The target is a ribosomal protein eL8/eL30/eS12/Gadd45 domain-containing protein from Elysia, possibly just one domain of it.

Target sequence: MPLPETMGPENQVDSRYLKAMGINLLTCIKQAHRKRHLICGMTACAEQLKRDPETVMMCILPEDSGNVAANIHQMLIEAFCRENFVPILKTTEPHKMDTLINKLNDKKDVDASCILLQNAKLGPSKQDEALCKFYNDMMSNPHPMPYLTLPD

Starting minibinder, the first baseline: ERSELFSGFFTEEEWEELKKQVKKSYEFFKILFPDKDEDDVDDIVEALLGFLLPSGNFPEFKRLIRENIREKKQ

Modelled complex:
Amino acid sequence: MPLPETMGPENQVDSRYLKAMGINLLTCIKQAHRKRHLICGMTACAEQLKRDPETVMMCILPEDSGNVAANIHQMLIEAFCRENFVPILKTTEPHKMDTLINKLNDKKDVDASCILLQNAKLGPSKQDEALCKFYNDMMSNPHPMPYLTLPD
Amino acid sequence: ERSELFSGFFTEEEWEELKKQVKKSYEFFKILFPDKDEDDVDDIVEALLGFLLPSGNFPEFKRLIRENIREKKQ
């Protein structure tokens, strides 16, 4: 039995698009890690942004939900990125980023509260280009908050 | 001391909490504000607020500081 009238076709299309972009983001992060242009951790990210913000393709900030110090640090990074025209992407369900980053680094307790995707030396992948297009599309909103959720 | 630009933005308790956060995370703030004297916490706090003011997240920042004070009093 169909229930499309209660949810609307646009909601289903938007949900499918956001899920596809979450998978695309996962691919971008894995590619950046393999090619050594993934930076993880609040301190390391701040150092790179201060040194050369133009090398950063996108700054990823997992949504904070109760750690005041991390929230303050993320707000500073966000303000710094805005001042230097570095794109910012926020992710929901921050445990998914924690899991991914710790798996990629084969470690526990790697700081995943701030992640940088640096510009690839050989140019952006198709997944990088799709991610940047998603960002630009979301920034055309009156209240621009580009959010994604990583897949399981 | 505090800049007159930010006078009235925070209660005295909130200012002290902000200074505590800067002290706890000094290496992080030193990266962002390397020109500031590391012994002058007030100057670093002013630079931080100068970054936050145009961001549009200032009310949320105030809320986070107040919540941290409340949690420490429990």
């Amino acid at each position: 039995m169909p229930l499309p009238e209660t949810m609307g076709p646009e909601n289903q299309v938007d949900s499918r698009y956001l899920k596809a972009m979450g998978i695309n983001l996962l691919t971008c992060i894995k590619q950046a890690h393999r090619k050594r242009h993934l930076i993880c951790g609040m301190t390391a990210c701040a150092e790179q942004l201060k040194r050369d913000p133009e090398t950063v393709m996108m700054c990823i900030l997992p949504e904070d939900s109760g750690n005041v110090a991390a929230n303050i640090h993320q707000m500073l990074i966000e303000a710094f990125c805005r001042e230097n025209f570095v794109p910012i992407l926020k992710t929901t369900e921050p445990h998914k980023m924690d899991t991914l980053i710790n798996k990629l680094n084969d470690k526990k307790d790697v700081d995943a509260s701030c992640i940088l995707l640096q510009n690839a030396k050989l140019g952006p992948s198709k997944q990088d280009e799709a991610l940047c297009k998603f960002y630009n599309d979301m920034m055309s909103n009156p209240h621009p908050m580009p959010y994604l959720t990583l897949p399981d | 001391e505090r800049s007159e630009l930010f006078s009235g933005f925070f209660t005295e308790e909130e200012w002290e909490e902000l200074k505590k956060q800067v002290k706890k995370s000094y290496e992080f703030f030193k990266i962002l504000f390397p020109d500031k004297d590391e012994d002058d916490v007030d100057d670093i706090v002013e630079a931080l607020l100068g970054f936050l003011l145009p961001s549009g997240n200032f009310p949320e920042f105030k809320r986070l500081i107040r919540e941290n004070i409340r949690e420490k009093k429990q």

Nothing here rests on measured affinities: all structures and binding outcomes are computed predictions.

Is a mutant with Gln21 to Val and Phe29 to Leu predicted to bind worse than the baseline? Both sit in the binder's first helix, where Gln21 touches target Ile72 and Phe29 touches target Leu76. Yes, worse. No reliable pose emerges, so contacts cannot explain the loss, though the smaller side chains may cover this nonpolar patch less well.

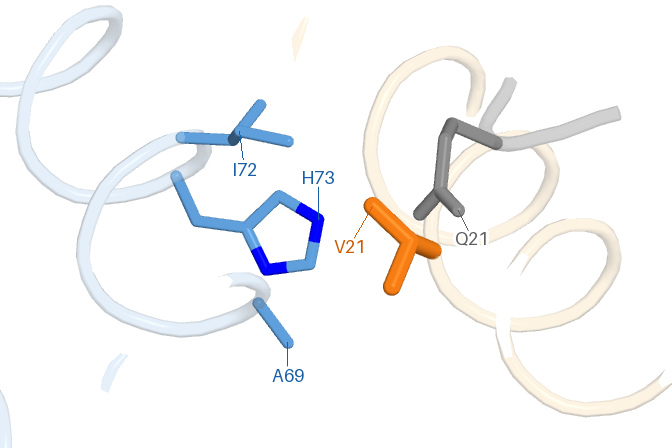
Gln21 to Val beside target Ala69, Ile72 and His73, with the old side chain gray, the new one orange and target residues blue. Each close-up shows one of several predicted models, with close polar atoms joined by dashes; a bond that most other predictions lack is treated as absent in the text.

Suppose Ile31 to Ser, Leu32 to Tyr and Pro54 to Glu were present. Would the predicted binding be poorer? Ile31 lies against target Thr43, Ala46 and Glu47, Leu32 meets target Leu76, and Pro54, in the second helix, has no lasting contact. Yes, far poorer. The pose is uncertain, but putting hydroxyl groups into a largely nonpolar contact could be costly.

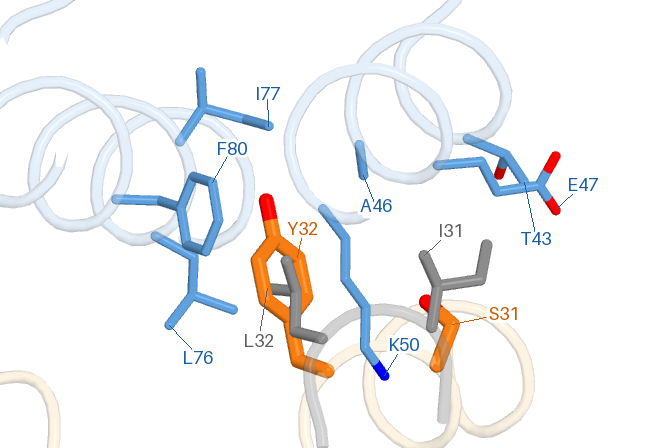
Leu32 to Tyr and Ile31 to Ser, with target Thr43, Ala46, Glu47 and Leu76.

Is a mutant with Ser25 to Ala and Leu32 to Val a weaker or stronger predicted partner? Ser25, in the first helix, hydrogen-bonds to target His73, and Leu32 rests on target Leu76. Much weaker, it appears. There is no dependable pose to inspect, but alanine lacks the bonding hydroxyl and valine has less reach than leucine.

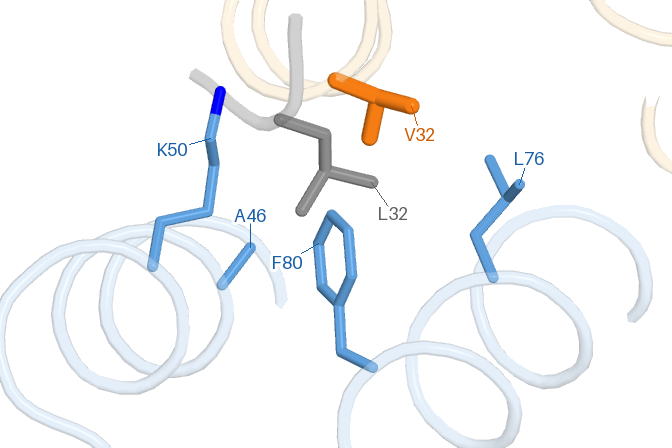
Leu32 to Val near target Ala46, Leu76 and Phe80.

Does a mutant with Phe29 to Leu and Glu60 to Asp bind more tightly in the model? Phe29 contacts target Leu76, while Glu60, in the third helix, lies along target Met75. No, modelled binding is weaker, and the pose is unresolved. Both mutants with Leu29 lose ground, which suggests the ring matters, although neither isolates it.

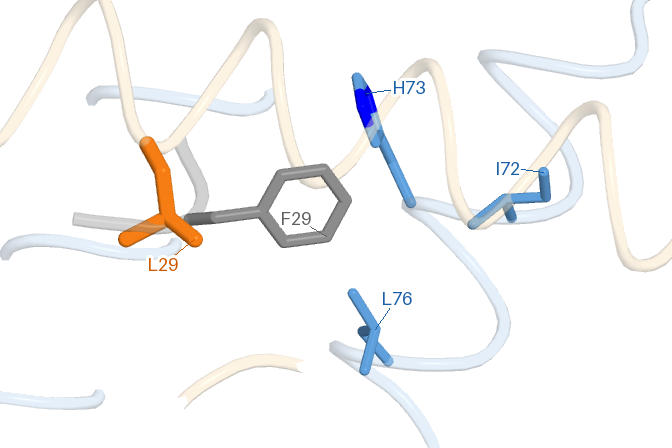
Phe29 to Leu laid onto the baseline pose, with target Ile72, His73 and Leu76.

Would you expect Leu52 to Glu and Asn68 to Tyr to loosen the binder's hold? Leu52, in the second helix, covers target Met75 and Leu76, and Asn68, in the third, meets target Val68. Yes, the predicted hold loosens sharply. With no trustworthy pose, one can only suspect the cost of burying a charge against nonpolar side chains.

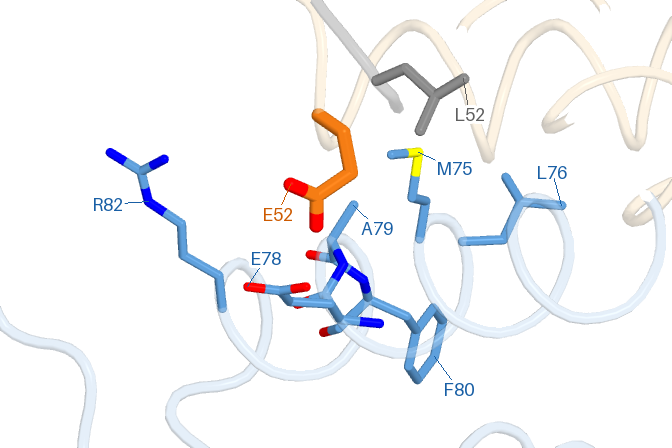
Leu52 to Glu laid onto the baseline pose, near target Met75, Leu76 and Ala79.

Is a mutant with Leu52 to Phe and Leu64 to Phe computed to bind worse than the baseline? Leu52 touches target Met75 and Leu76, and Leu64, in the third helix, touches target Asn71 and Met75. Yes, worse. The model settles on no clear pose, and the rigid rings may fit poorly around Met75.

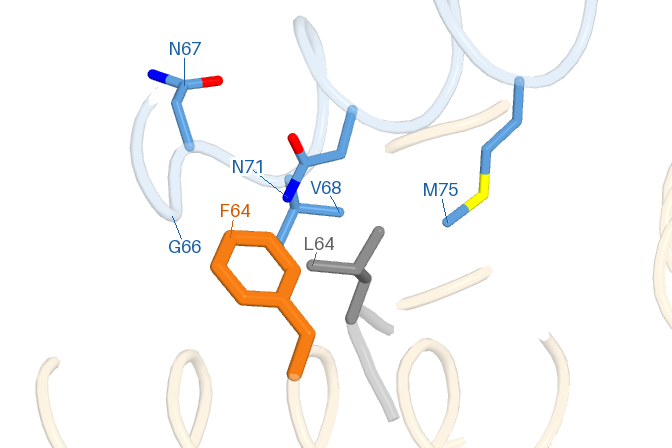
Leu64 to Phe beside target Val68, Asn71 and Met75.

Suppose Gln21 to Tyr, Ser55 to Gln and Asn68 to Val were present. Would this be a poorer binder in the prediction? Gln21 meets target Ile72, Ser55 in the second helix makes a backbone hydrogen bond with target Arg82, and Asn68 touches target Val68. No, about as good as before, so the starting design remains the baseline.

Tyr21 spreads over target Ala69, Ile72 and His73 and hydrogen-bonds to the histidine, while the new valine keeps the asparagine's contact. However, Gln55 touches target Ala79 instead of bonding to Arg82, and Ser25 no longer packs against His73. Gains and losses may cancel.

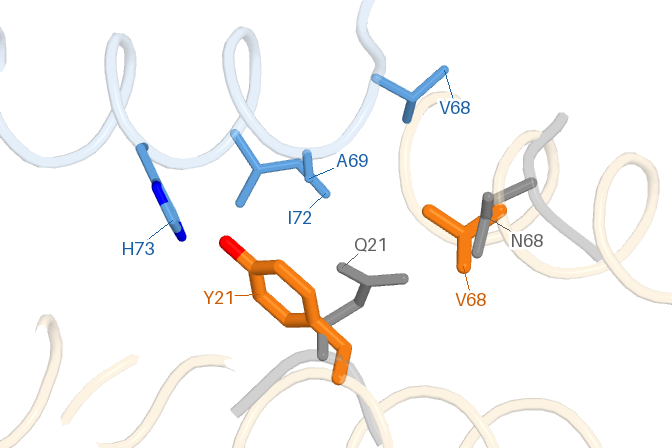
Gln21 to Tyr and Asn68 to Val, with target Val68, Ala69, Ile72 and His73.

Is a mutant with Leu32 to Phe and Phe61 to Met a weaker or stronger modelled partner? Leu32 reaches only target Leu76, and Phe61, in the third helix, covers target Ile72 and Met75. Much stronger, it appears, and both changes enter the baseline.

Phe32 spans target Ala46, Leu76, Ile77 and Phe80, while Met61 keeps the old contacts. Binder Phe29 also gains target Ile72, and Phe33 gains Leu76, though Leu52 loses it. The ring probably fills a nonpolar hollow that leucine leaves partly empty, and the earlier Tyr32 mutant hints that a hydroxyl is unwelcome there. Flexible Met61 may share the credit.

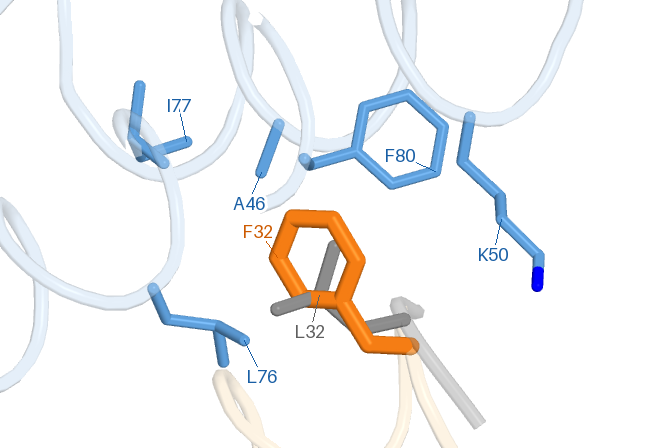
Leu32 to Phe among target Ala46, Leu76, Ile77 and Phe80.

Is a mutant with Phe51 to Leu and Met61 back to Phe predicted to bind more tightly than this baseline? Phe51, in the second helix, lies on target Leu76, Ala79, Phe80 and Glu83, and Met61 on target Ile72 and Met75. No, predicted binding is weaker. Both replacements keep the same partners, so the contacts do not explain the loss.

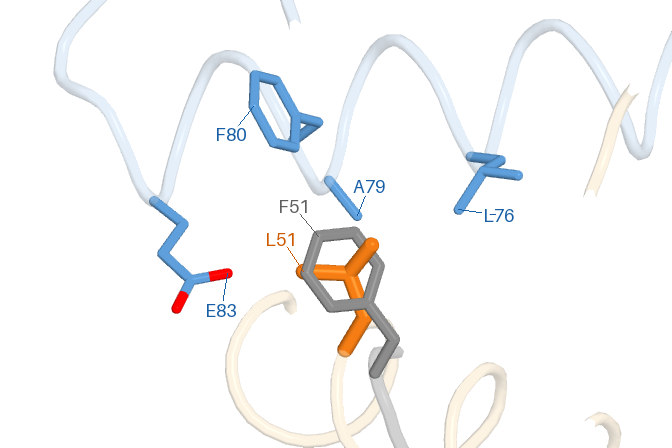
Phe51 to Leu beside target Leu76, Ala79, Phe80 and Glu83.

Would you expect Phe32 to Met, Phe33 to Ile and Leu48 to Val to loosen the hold? Phe32 sits among target Ala46, Leu76, Ile77 and Phe80. Phe33, in a loop, and Leu48, in the second helix, both press on that same leucine. Yes, the computed hold is far looser. Met32 keeps the ring's partners, but Ile33 and Val48 only graze Leu76, and binder Gln21 and Met61 lose target Ile72. Thinner packing is the likely cause.

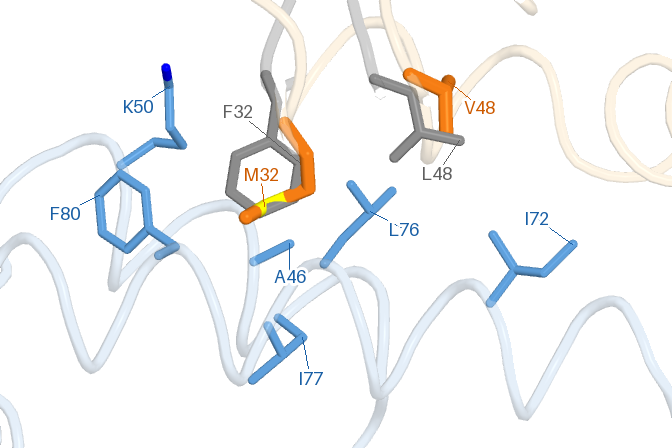
Phe32 to Met and Leu48 to Val, with target Ala46, Ile72, Leu76 and Phe80.

Is a mutant with Phe28 to Leu and Ser55 to Thr worse at binding in the model? Phe28, in the first helix, reaches target Met42, Ala46, His73, Leu76 and Ile77, while Ser55 has no stable contact in this baseline. Yes, worse. Leu28 retains only Met42 and His73, and Thr55 picks up target Ala79. Leucine seems too small to bridge the surface that the ring covers.

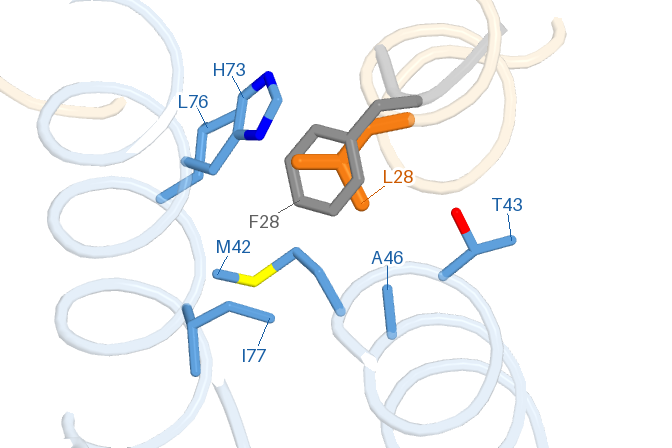
Phe28 to Leu near target Met42, Ala46, His73, Leu76 and Ile77.

Suppose Phe29 to Val and Glu60 to Asp were present. Would predicted binding suffer? Phe29 now touches target Ile72, His73 and Leu76, and Glu60 touches target Met75. Yes, severely. No firm pose is found, but the result again fits a need for a ring at 29, with the shorter Asp60 possibly contributing.

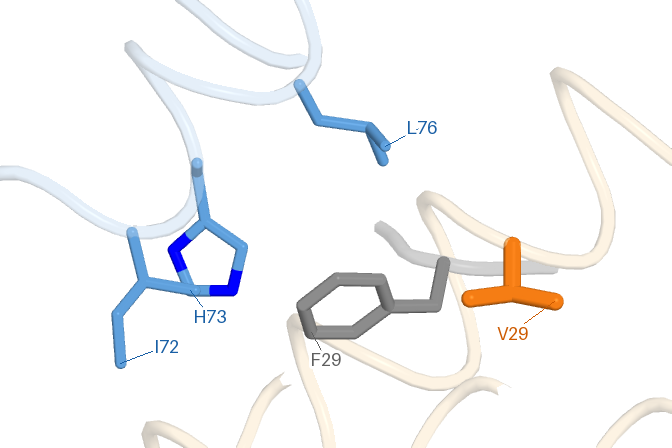
Phe29 to Val beside target Ile72, His73 and Leu76.

Is a mutant with Phe29 to Tyr, Gly50 to Arg and Glu60 to Lys a weaker or stronger predicted partner? Phe29 covers target Ile72, His73 and Leu76, Gly50 in the second helix has no regular contact, and Glu60 meets target Met75. Stronger, it appears, and all three join the baseline.

Tyr29 keeps His73 and Leu76 but not Ile72, and Arg50 finds no consistent partner. Lys60 still lies along Met75, although close to the like charge of target Lys90. These contacts do not account for the gain. Replacing glycine might steady the helix.

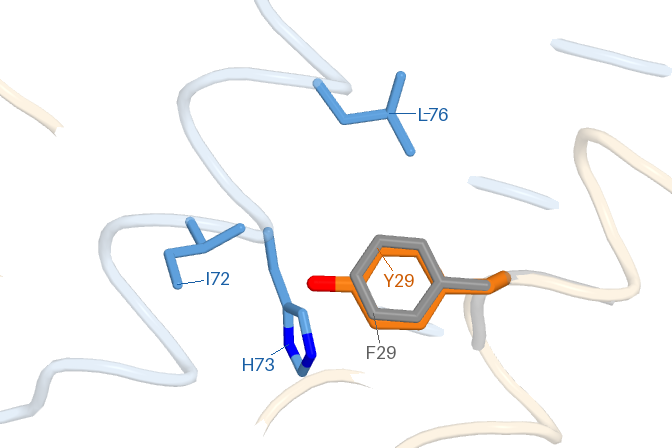
Phe29 to Tyr with target Ile72, His73 and Leu76.

Does a mutant with Leu18 to Arg and Leu52 to Tyr bind more tightly by prediction? Leu18, in the first helix, just brushes target Ile72, and Leu52 rests on target Met75. No, predicted binding is far weaker. The binder shifts, leaving Tyr52 against target Val68 and hydrogen-bonded to target Asn71, with Arg18 skimming Val68. Binder Ser25 loses its packing on target His73, and Leu48 leaves target Leu76. Tyrosine may not fit the original seat.

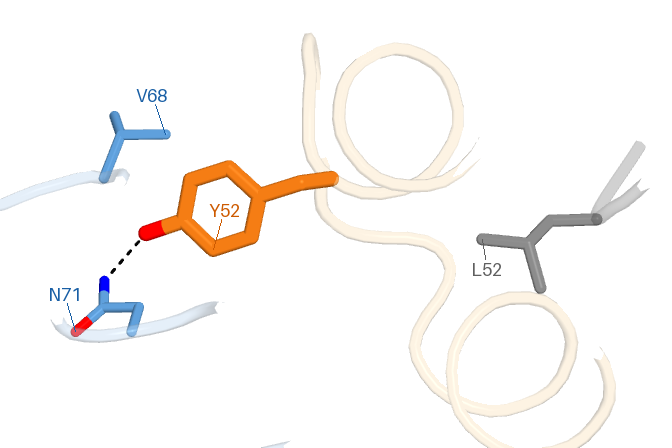
Leu52 to Tyr near target Val68 and Asn71, with the old binder laid onto the new pose.

Would you expect Asn57 to Leu and Leu64 to Val to loosen the hold? In the third helix, Asn57 touches target Met75, and Leu64 now touches only target Asn71. No, the modelled hold tightens, and both changes are kept.

Leu57 reaches target Met75 and Glu78, and Val64 meets target Val68, Asn71 and Met75. Binder Gln21 and Tyr29 also regain target Ile72. A more nonpolar residue at 57 and a more compact one at 64 may let the helices settle closer.

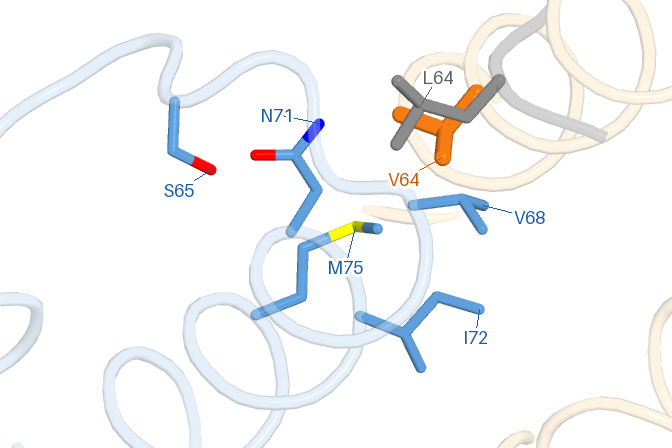
Leu64 to Val among target Val68, Asn71, Ile72 and Met75.

Is a mutant with Phe28 to Leu, Tyr29 to Ser and Leu52 to Phe predicted to bind worse than this baseline? Phe28 contacts target Met42, Ala46, His73 and Ile77, Tyr29 contacts target Ile72, His73 and Leu76, and Leu52 contacts target Met75. Yes, far worse.

Leu28 keeps just Met42 and His73, Ser29 scarcely reaches Leu76, and binder Ser25 loses its hydrogen bond. Phe52 adds target Leu76 and Ala79, and Lys60 forms salt bridges with target Asp64 and Glu78. These gains apparently cannot replace the first helix's rings.

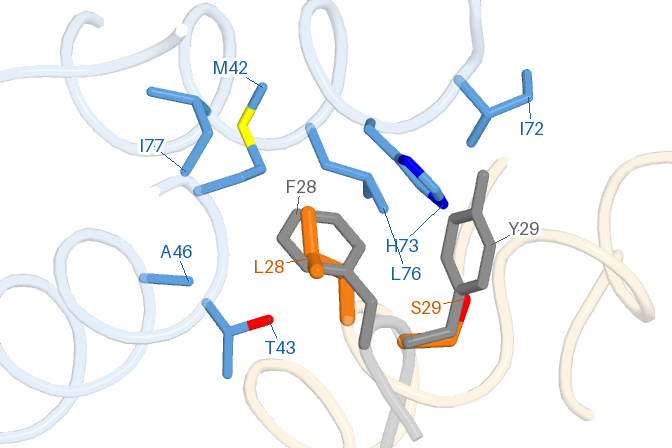
Phe28 to Leu and Tyr29 to Ser, with target Met42, Ala46, His73 and Leu76.

Suppose Ser25 to Val, Lys60 to Gly and Asn68 to Phe were present. Would the computed binding be poorer? Ser25 hydrogen-bonds to target His73, Lys60 lies on target Met75 near Lys90, and Asn68 meets target Val68. Yes, much poorer. Val25 touches target Ala69 and His73 without the bond, Gly60 all but loses Met75, and Phe68 gains no new partner. The missing hydroxyl and a helix loosened by glycine are both plausible causes.

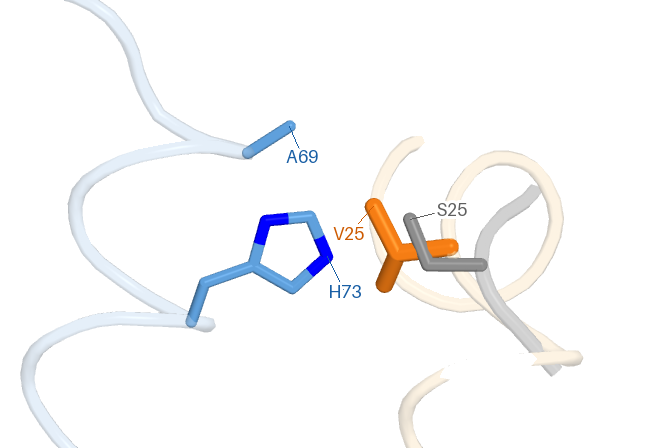
Ser25 to Val beside target Ala69 and His73.

Is a mutant with Leu52 to Phe and Asn68 to Leu a weaker or stronger partner in the model? Leu52 touches target Met75, and Asn68 touches target Val68. Much weaker, it appears. Phe52 extends to target Leu76 and Ala79, and Leu68 keeps the old contact. Yet binder Phe33 loses Leu76, Val64 loses Met75 and Gln21 loses Val68. The ring may displace its neighbors, which fits the decline of every mutant with a ring at 52.

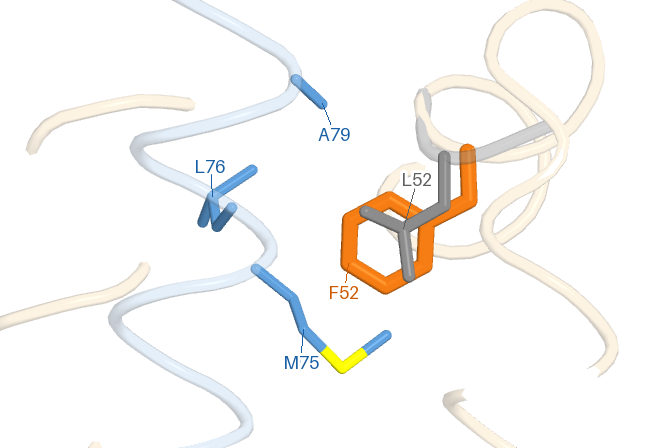
Leu52 to Phe with target Met75, Leu76 and Ala79.

The best design overall carries Phe29 to Tyr, Leu32 to Phe, Gly50 to Arg, Asn57 to Leu, Glu60 to Lys, Phe61 to Met and Leu64 to Val. It is predicted to bind far better than the start, with a confidently modelled interface.

Final sequence: ERSELFSGFFTEEEWEELKKQVKKSYEFYKIFFPDKDEDDVDDIVEALLRFLLPSGLFPKMKRVIRENIREKKQ

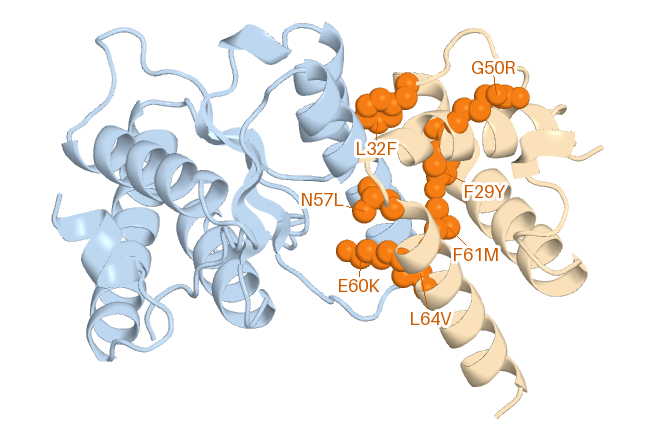
The final complex, with the target pale blue, the binder pale orange and side chains that differ from the start as orange spheres.

The predictions favor close nonpolar packing along the target helix bearing Ile72, Met75, Leu76 and Phe80, extending across to Met42 and Ala46. On the binder, they favor phenylalanine at 28, 32 and 51, a ring at 29, and Phe33 and Leu48 against target Leu76. Ser25 supplies a hydrogen bond to target His73. Around target Met75, they prefer the aliphatic Leu52, Leu57 and Val64 with flexible Met61, and accept a long side chain at 60.

They disfavor shrinking the rings, removing the Ser25 hydroxyl, and placing a negative charge or a ring at 52. Extra contacts at one residue are no guarantee when its neighbors lose theirs. Because every mutant combines changes, each of these preferences remains an inference.